# Mutating an antibody Fv against a plant cytochrome c oxidase subunit

Target, a cytochrome c oxidase subunit from flowering plants (Mesangiospermae): MDEIELKTAPVDFRFPTTNQSRHCFTRYIEFHRCVASKGEEAGECDKFAKYYRSLCPGEWVDKWNEQRESGTFAGPL

Starting antibody Fv: VH: EVQLVESGGGLVQPGGSLRLSCAASGFSLYLYFMHWVRQAPGKGLEWVASIYTELDLISYADSVKGRFTISADTSKNTAYLQMNSLRAEDTAVYYCARGGDFDPSDPSYSFLSFDYWGQGTLVTVSS VL: DIQMTQSPSSLSASVGDRVTITCRASQSSSYSLAWYQQKPGKAPKLLIYSASTLQSGVPSRFSGSRSGTDFTLTISSLQPEDFATYYCQQAVFGRFTFGQGTKVEIK

Modelled complex:
């Protein structure tokens, strides 16, 4: 039985879907909770970093990083 | 259409237990933060607990920690609040609320507002 | 814990008045602030999130602003349906705090 690998059109990151934005935020939180538990060098957390970097606009990540460092990040870390 | 319907409220004696349910429709509960917020008669709003089911992210207000447990059953699209060791000060209308949707202009904060609310279920703790 | 000090606790106003309600966050707070309207016997309704972004379907007479740790809800021209109690809400590290509320009554 032959299967055809289907490819989708590139995602327009200027206008992400609601699920994609939610997934971005969730993976960002998941990564930072992983690092807090296992340390930055654990390698186990690298997949979560890859996930949120592929989903999240860089400007959102930069803002969240600043918020975390200043103690004003709203999300559950 | 997004709807949240709370149930399970009633009269209970101090030290007793109740389980509240929040049946969600019009969206997948799995994809959203879900919250419980309560309001004592004639008083303001007090956040109680939150859950994000995909990552099992749970938080509680200090006033209920250790006594209340928030949970969700994604197959029933329903969130729950198990309330144990109830006290008179737990008397309130309990609302279920959904975390906000996406806004590309401010995605970091829109998720943390409460954009849809149920109509509430009354819990009365009285001897 | 984050504390939200909301003022005034109540006010009386006439239709057409400009109304201003203030919330002050204690110390270094998040910019994640929302405003809610609640009418008697009803659930709260989201008006504004992220301090100044109007929720879909909310009339443009509502606006929000921030100056440091002070947040303001303004109703530019009060309508009969705006007589209600208003709450602010903040989130920091997944914990949420409401202001004590401001009741807007007809004069």

The site combines a helical surface with a loop near the target's C terminus. The heavy chain covers the helical part, including target Arg22, Phe25, Thr26, Arg33 and Trp60, while light CDR-L3 lies along the loop at Gly71, Phe73 and Ala74. Antibody residues are labelled heavy or light and numbered sequentially along each chain; unlabelled residues belong to the target.

All structures and binding effects here are computed, and none is an experimental measurement. Each round is compared with the baseline, the best design so far.

## 1. Heavy P107L

Heavy P107L is predicted to destabilize the complex. In the baseline, heavy Pro107 of CDR-H3 rests against Trp60, whereas the leucine variant has no reliable placement on the target. Leucine is also nonpolar, so the loss may reflect proline's compact ring or its restraint of the loop backbone. The mutation is dropped.

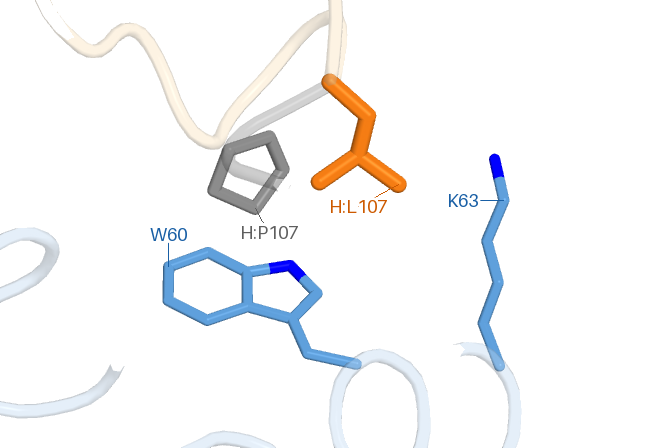
Heavy P107L near Trp60 and Lys63, with the old side chain in gray, the new one in orange and target residues in blue. Dashes in these pictures mark polar contacts in a single prediction; some don't hold up in repeat predictions, and the text doesn't count them.

## 2. Heavy P107D

With heavy P107D, computed binding goes down. The model cannot settle on a bound arrangement, and a carboxylate is a poor substitute for a nonpolar ring beside Trp60. Since a hydrophobic and a charged replacement both fare worse, proline's shape probably matters, and it stays.

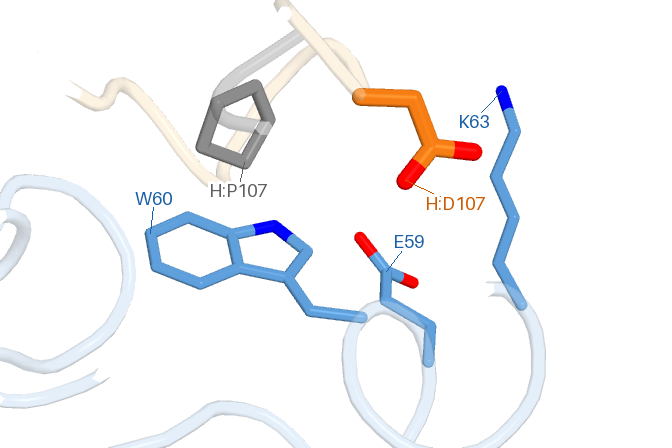
Heavy P107D overlaid on the baseline pose, with Glu59, Trp60 and Lys63.

## 3. Light V92Q

Light V92Q leaves predicted binding about the same. Light Val92 of CDR-L3 only grazes Gly71, Phe73 and Ala74, and glutamine similarly skims Gly71 and Ala74. Heavy Tyr109 gains a hydrogen bond to the Thr72 backbone, without net benefit. This side chain appears peripheral, and the baseline is unchanged.

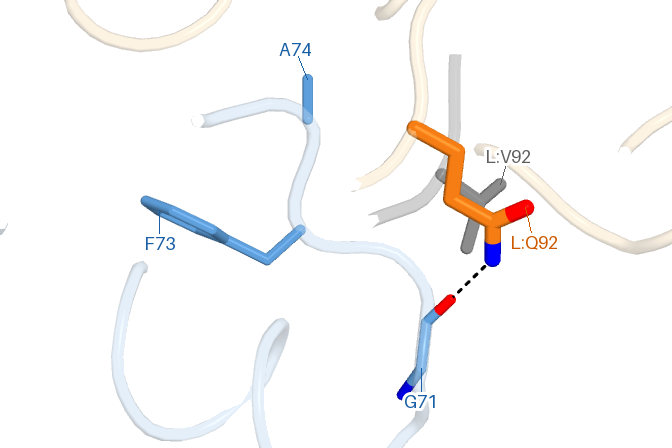
Light V92Q beside Gly71, Phe73 and Ala74.

## 4. Heavy G100L/Y109F and light G94R

The predicted effect of heavy G100L/Y109F with light G94R is negative. In the baseline, the backbones of heavy Gly100 and light Gly94 hydrogen-bond to Arg22 and Ala74, respectively, while heavy Tyr109 bonds to Gln67 and contacts Ala74. The variant cannot be positioned with confidence. Removing the tyrosine hydroxyl or adding bulk at either glycine could be responsible, and none of the mutations is kept.

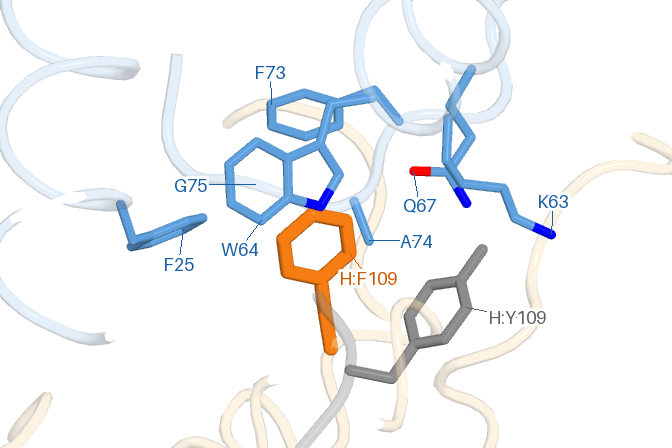
Heavy Y109F, with surrounding target residues including Trp64, Gln67 and Ala74.

## 5. Heavy F102M

Heavy F102M makes the Fv less likely to bind, by the model. Heavy Phe102 of CDR-H3 lies against Ser21 and Trp60, and no dependable complex emerges with methionine. A flat, rigid ring may fill this space better than a flexible chain, so phenylalanine is retained.

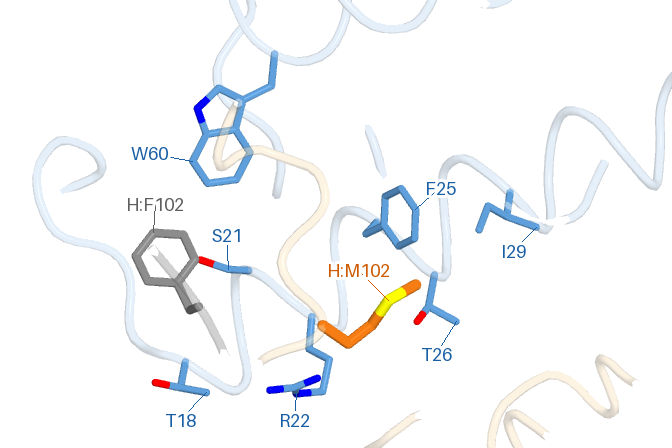
Heavy F102M superimposed on the baseline pose, near Ser21, Arg22, Phe25 and Trp60.

## 6. Heavy L55F/F102L and light G94I

Together, heavy L55F/F102L and light G94I are predicted to diminish binding. The set enlarges heavy Leu55, which touches Thr26 and Glu30 from CDR-H2, removes the heavy Phe102 ring and puts a branched side chain on light Gly94. The resulting binding mode is uncertain. Losing the ring would fit round 5 as an explanation, but the effects cannot be separated. The set is discarded.

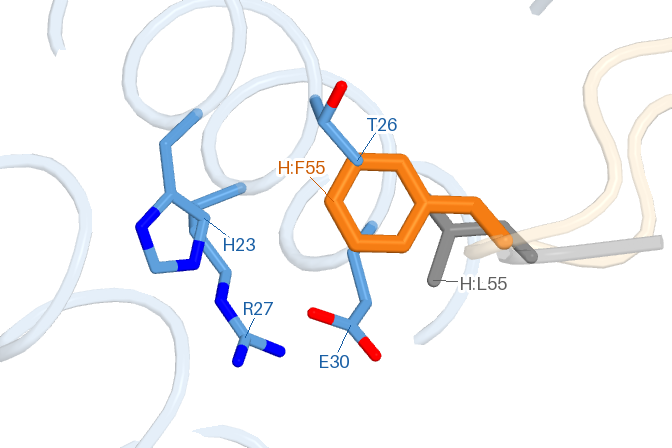
Heavy L55F placed on the baseline pose, with His23, Thr26, Arg27 and Glu30.

## 7. Heavy F33W

Computed binding falls with heavy F33W. Heavy Phe33 of CDR-H1 contacts both helical Phe25 and loop residue Pro76, linking the two parts of the site. The tryptophan variant lacks a well-defined bound position, possibly because the larger indole crowds this junction. Phenylalanine remains.

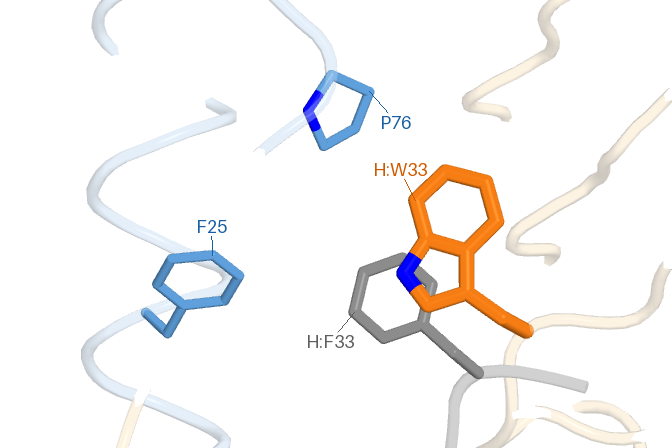
Heavy F33W next to Phe25 and Pro76.

## 8. Heavy Y52L

Heavy Y52L has a negative predicted effect. Heavy Tyr52 of CDR-H2 both leans on Thr26 and hydrogen-bonds to it. Leucine has no polar group, and the model finds no convincing placement for this variant. The position may need a side chain capable of polar contact, and the mutation is dropped.

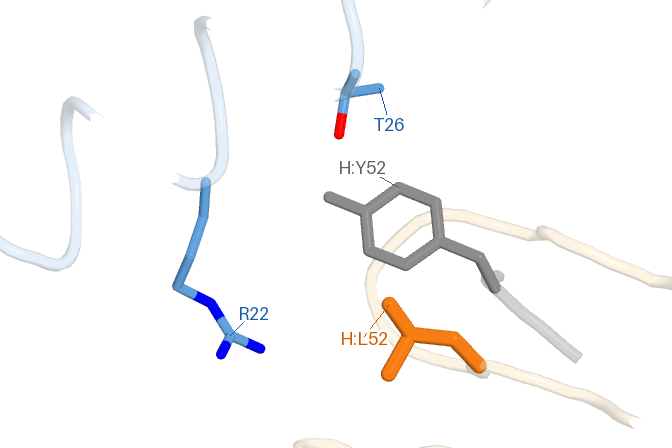
Heavy Y52L with Arg22 and Thr26.

## 9. Heavy L31N/Y52D and light F93E

Heavy L31N/Y52D with light F93E has a roughly neutral predicted effect. Heavy Asn31 keeps the backbone hydrogen bond to Arg22. Heavy Asp52 exchanges the Thr26 contacts for a salt bridge to Arg22, which loses heavy Tyr32, Gly100 and Asp101 as partners but gains the heavy Tyr30 backbone.

Light Glu93 gives up the ring's packing against Gly71 and Phe73, yet keeps the backbone bonds to Phe73 and Ala74. The ring may therefore be dispensable, although the other mutations could mask a cost. The baseline stands.

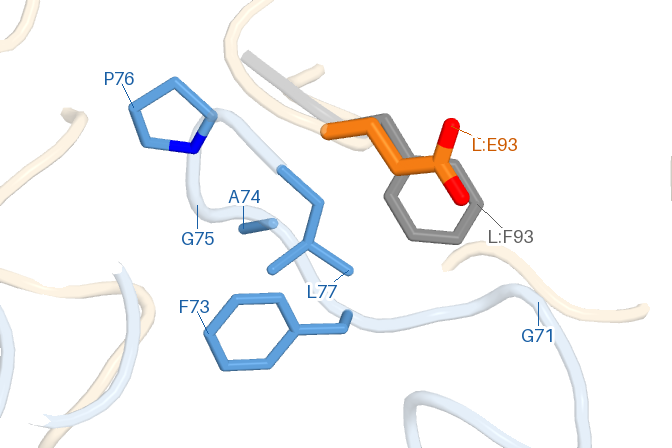
Light F93E along the target loop, including Gly71, Phe73 and Ala74.

## 10. Heavy G100P

Computed binding is essentially unchanged by heavy G100P. Proline loses the backbone hydrogen bond that heavy Gly100 makes to Arg22. The heavy Tyr32 contact with Arg22 and the heavy Tyr52 bond to Thr26 also disappear, suggesting that these interactions are not essential. With no gain, glycine stays.

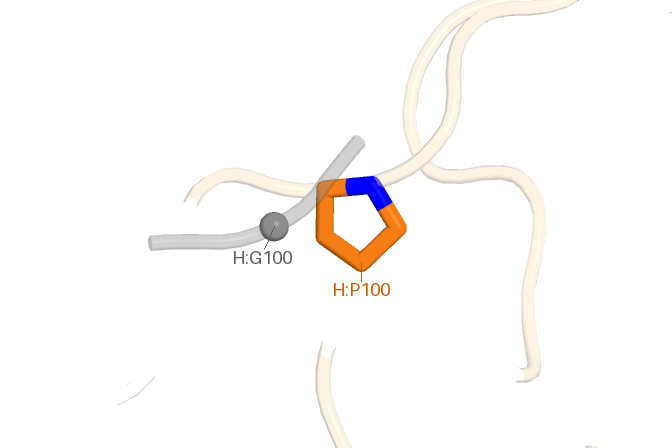
Heavy G100P, with no target residue near enough to be drawn.

## 11. Heavy P104S

Heavy P104S is predicted to stabilize the complex. Both proline and serine merely brush Trp60, so direct contact does not explain the gain. Elsewhere in CDR-H3, heavy Pro107 now reaches Ser21 and heavy Ser108 reaches Phe25, while the hydrogen bonds from heavy Tyr52 and Gly100 are lost. Releasing the proline constraint may let the loop seat better on the helix. This variant becomes the baseline.

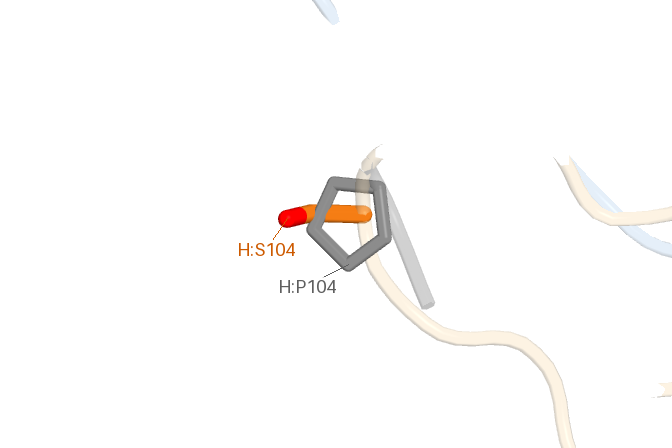
Heavy P104S, with no target residue within drawing range.

## 12. Heavy F102Y and light A91L

Computed binding drops sharply with heavy F102Y and light A91L. In the current baseline, heavy Phe102 contacts Thr18 and Ser21, and light Ala91 sits at the fringe of Ala74. The variant yields no trustworthy complex. An added hydroxyl against the target or extra bulk in CDR-L3 could each disturb the fit, and neither mutation is carried forward.

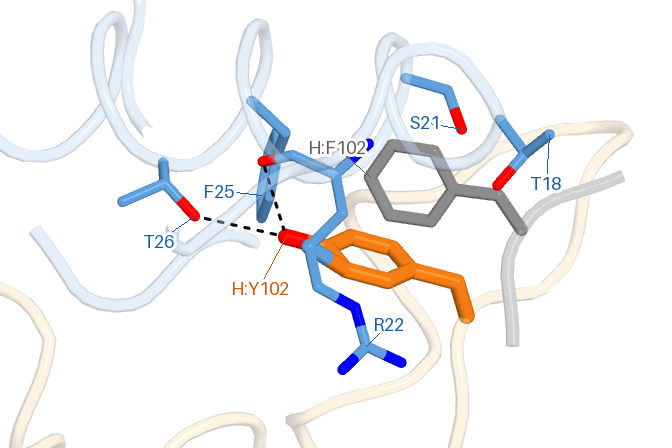
Heavy F102Y near Thr18, Ser21, Arg22 and Phe25.

## 13. Heavy L31E and light S28L

Heavy L31E with light S28L is predicted to boost binding. Heavy Leu31 of CDR-H1 engages Arg22 only through its backbone, whereas glutamate lies along the arginine and forms a salt bridge. Heavy Asp101 gives up its own bridge to Arg22, and heavy Phe102 loses contact with Thr18 and Ser21.

Light Leu28 of CDR-L1 just reaches Thr72, where serine makes no lasting contact. The new charge pair is the more plausible source of the gain, but it is not isolated. Both mutations enter the baseline.

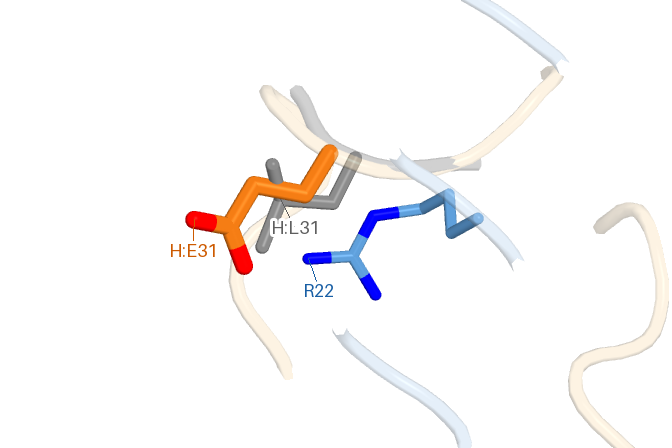
Heavy L31E beside Arg22.

## 14. Heavy L57E/S108L/F111W

The combination heavy L57E/S108L/F111W is predicted to destabilize the complex. Heavy Leu57 of CDR-H2 touches Ile29 and Arg33; glutamate instead contacts Arg33 and Pro76 and pairs with the arginine's charge. Heavy Leu108 extends the serine's Phe25 contact to Trp64 and Phe73.

Against these gains, heavy Trp111 keeps only Phe25, where phenylalanine also reaches Ser21 and Arg22. Heavy Pro107 loses Ser21 and Phe25, so the added bulk may displace CDR-H3. The set is not adopted.

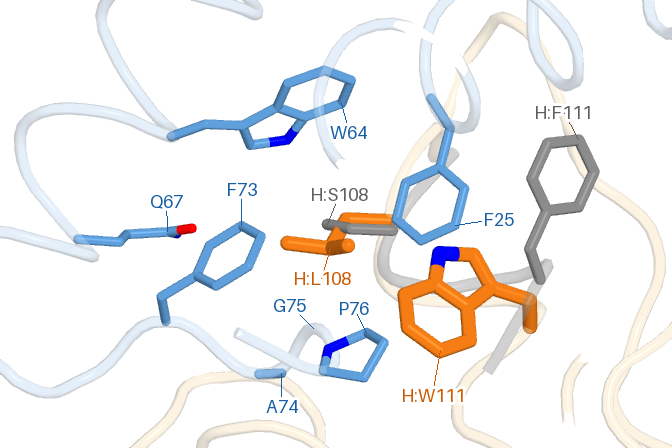
Heavy S108L/F111W among target residues including Phe25, Trp64 and Phe73.

## 15. Heavy L57E/S108L/D115L

With heavy L57E/S108L/D115L, computed binding goes up. Heavy Glu57 again forms a salt bridge to Arg33, and heavy Leu108 sets a nonpolar side chain against the rings of Phe25 and Phe73. Heavy Glu54 gains a bridge to Arg27 and heavy Tyr52 regains its Thr26 hydrogen bond, although heavy Asp106 loses a bridge to Lys63.

Heavy position 115 has no persistent target contact as either residue. The contrast with round 14 points to heavy Trp111 as the liability there, but an indirect benefit from heavy Leu115 is also possible. All three mutations join the baseline.

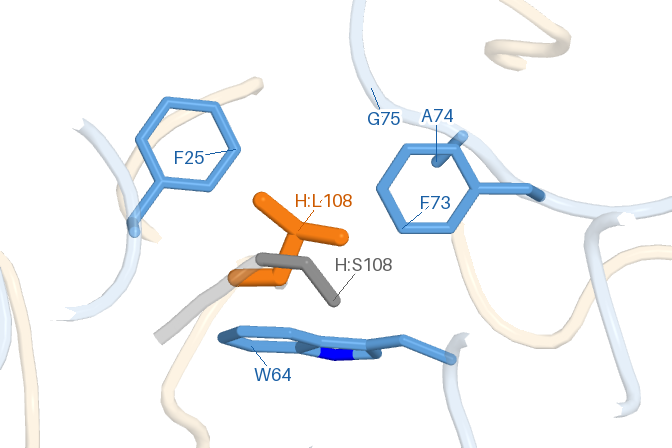
Heavy S108L with Phe25, Trp64, Phe73, Ala74 and Gly75.

## 16. Light F93G

Light F93G makes the Fv more likely to bind, by the model. Glycine gives up the ring's contacts with Arg68, Gly71, Phe73 and Leu77, but its backbone now hydrogen-bonds to Gly75 as well as Phe73 and Ala74. Heavy Leu108 also reaches Ala74, and heavy Phe102 loses contact with Phe25. Consistent with round 9, the backbone seems to matter more than the ring, and glycine may allow closer pairing. The mutation is kept.

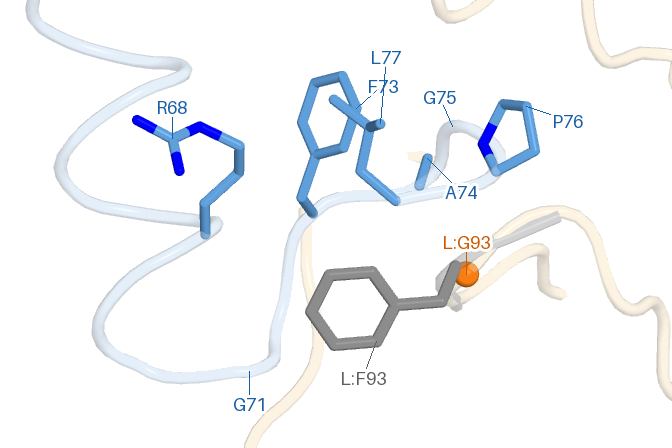
Light F93G along the target loop, including Phe73, Ala74 and Gly75.

## The resulting design

The best design overall comes from round 16: VH: EVQLVESGGGLVQPGGSLRLSCAASGFSLYEYFMHWVRQAPGKGLEWVASIYTELDEISYADSVKGRFTISADTSKNTAYLQMNSLRAEDTAVYYCARGGDFDSSDPLYSFLSFLYWGQGTLVTVSS VL: DIQMTQSPSSLSASVGDRVTITCRASQLSSYSLAWYQQKPGKAPKLLIYSASTLQSGVPSRFSGSRSGTDFTLTISSLQPEDFATYYCQQAVGGRFTFGQGTKVEIK

It carries heavy L31E/L57E/P104S/S108L/D115L and light S28L/F93G. Its predicted binding is far better than that of the starting Fv, although the modelled interface is only moderately confident.

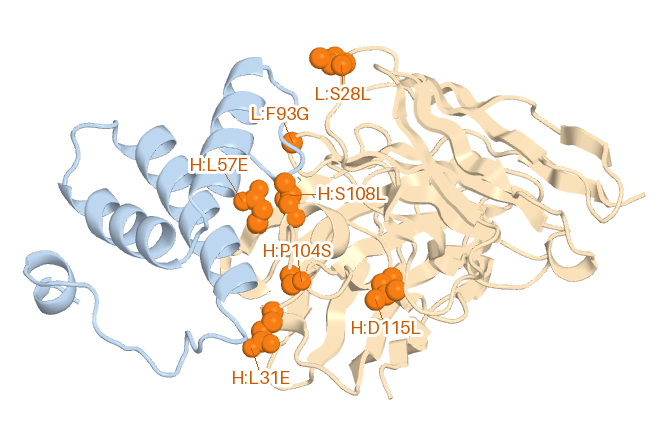
The whole final complex, with the target in pale blue, the Fv in pale orange and side chains that differ from the start as orange spheres.

## What the predictions favor

The predictions favor acidic side chains facing the target's basic residues. In the final model, heavy Glu31 pairs with Arg22, heavy Glu54 with Arg22 and Arg27, heavy Glu57 with Arg33, and heavy Asp106 with Lys63. Heavy Tyr52 and Tyr109 add hydrogen bonds to Thr26 and Gln67, respectively.

The aromatic surface around Phe25, Trp60, Trp64 and Phe73 suits closely fitted nonpolar residues: phenylalanine at heavy 33, 102 and 111, proline at heavy 107 and leucine at heavy 108. The loop from Phe73 to Gly75 favors backbone pairing with glycines at light 93 and 94. Behind the contacts, serine is preferred to proline at heavy 104.

The model argues against replacing heavy Pro107 or Phe102, enlarging heavy Phe33 and putting leucine at heavy 52. Tryptophan at heavy 111 and large side chains at light 91 or 94 also look best avoided, though that evidence comes only from combined mutations.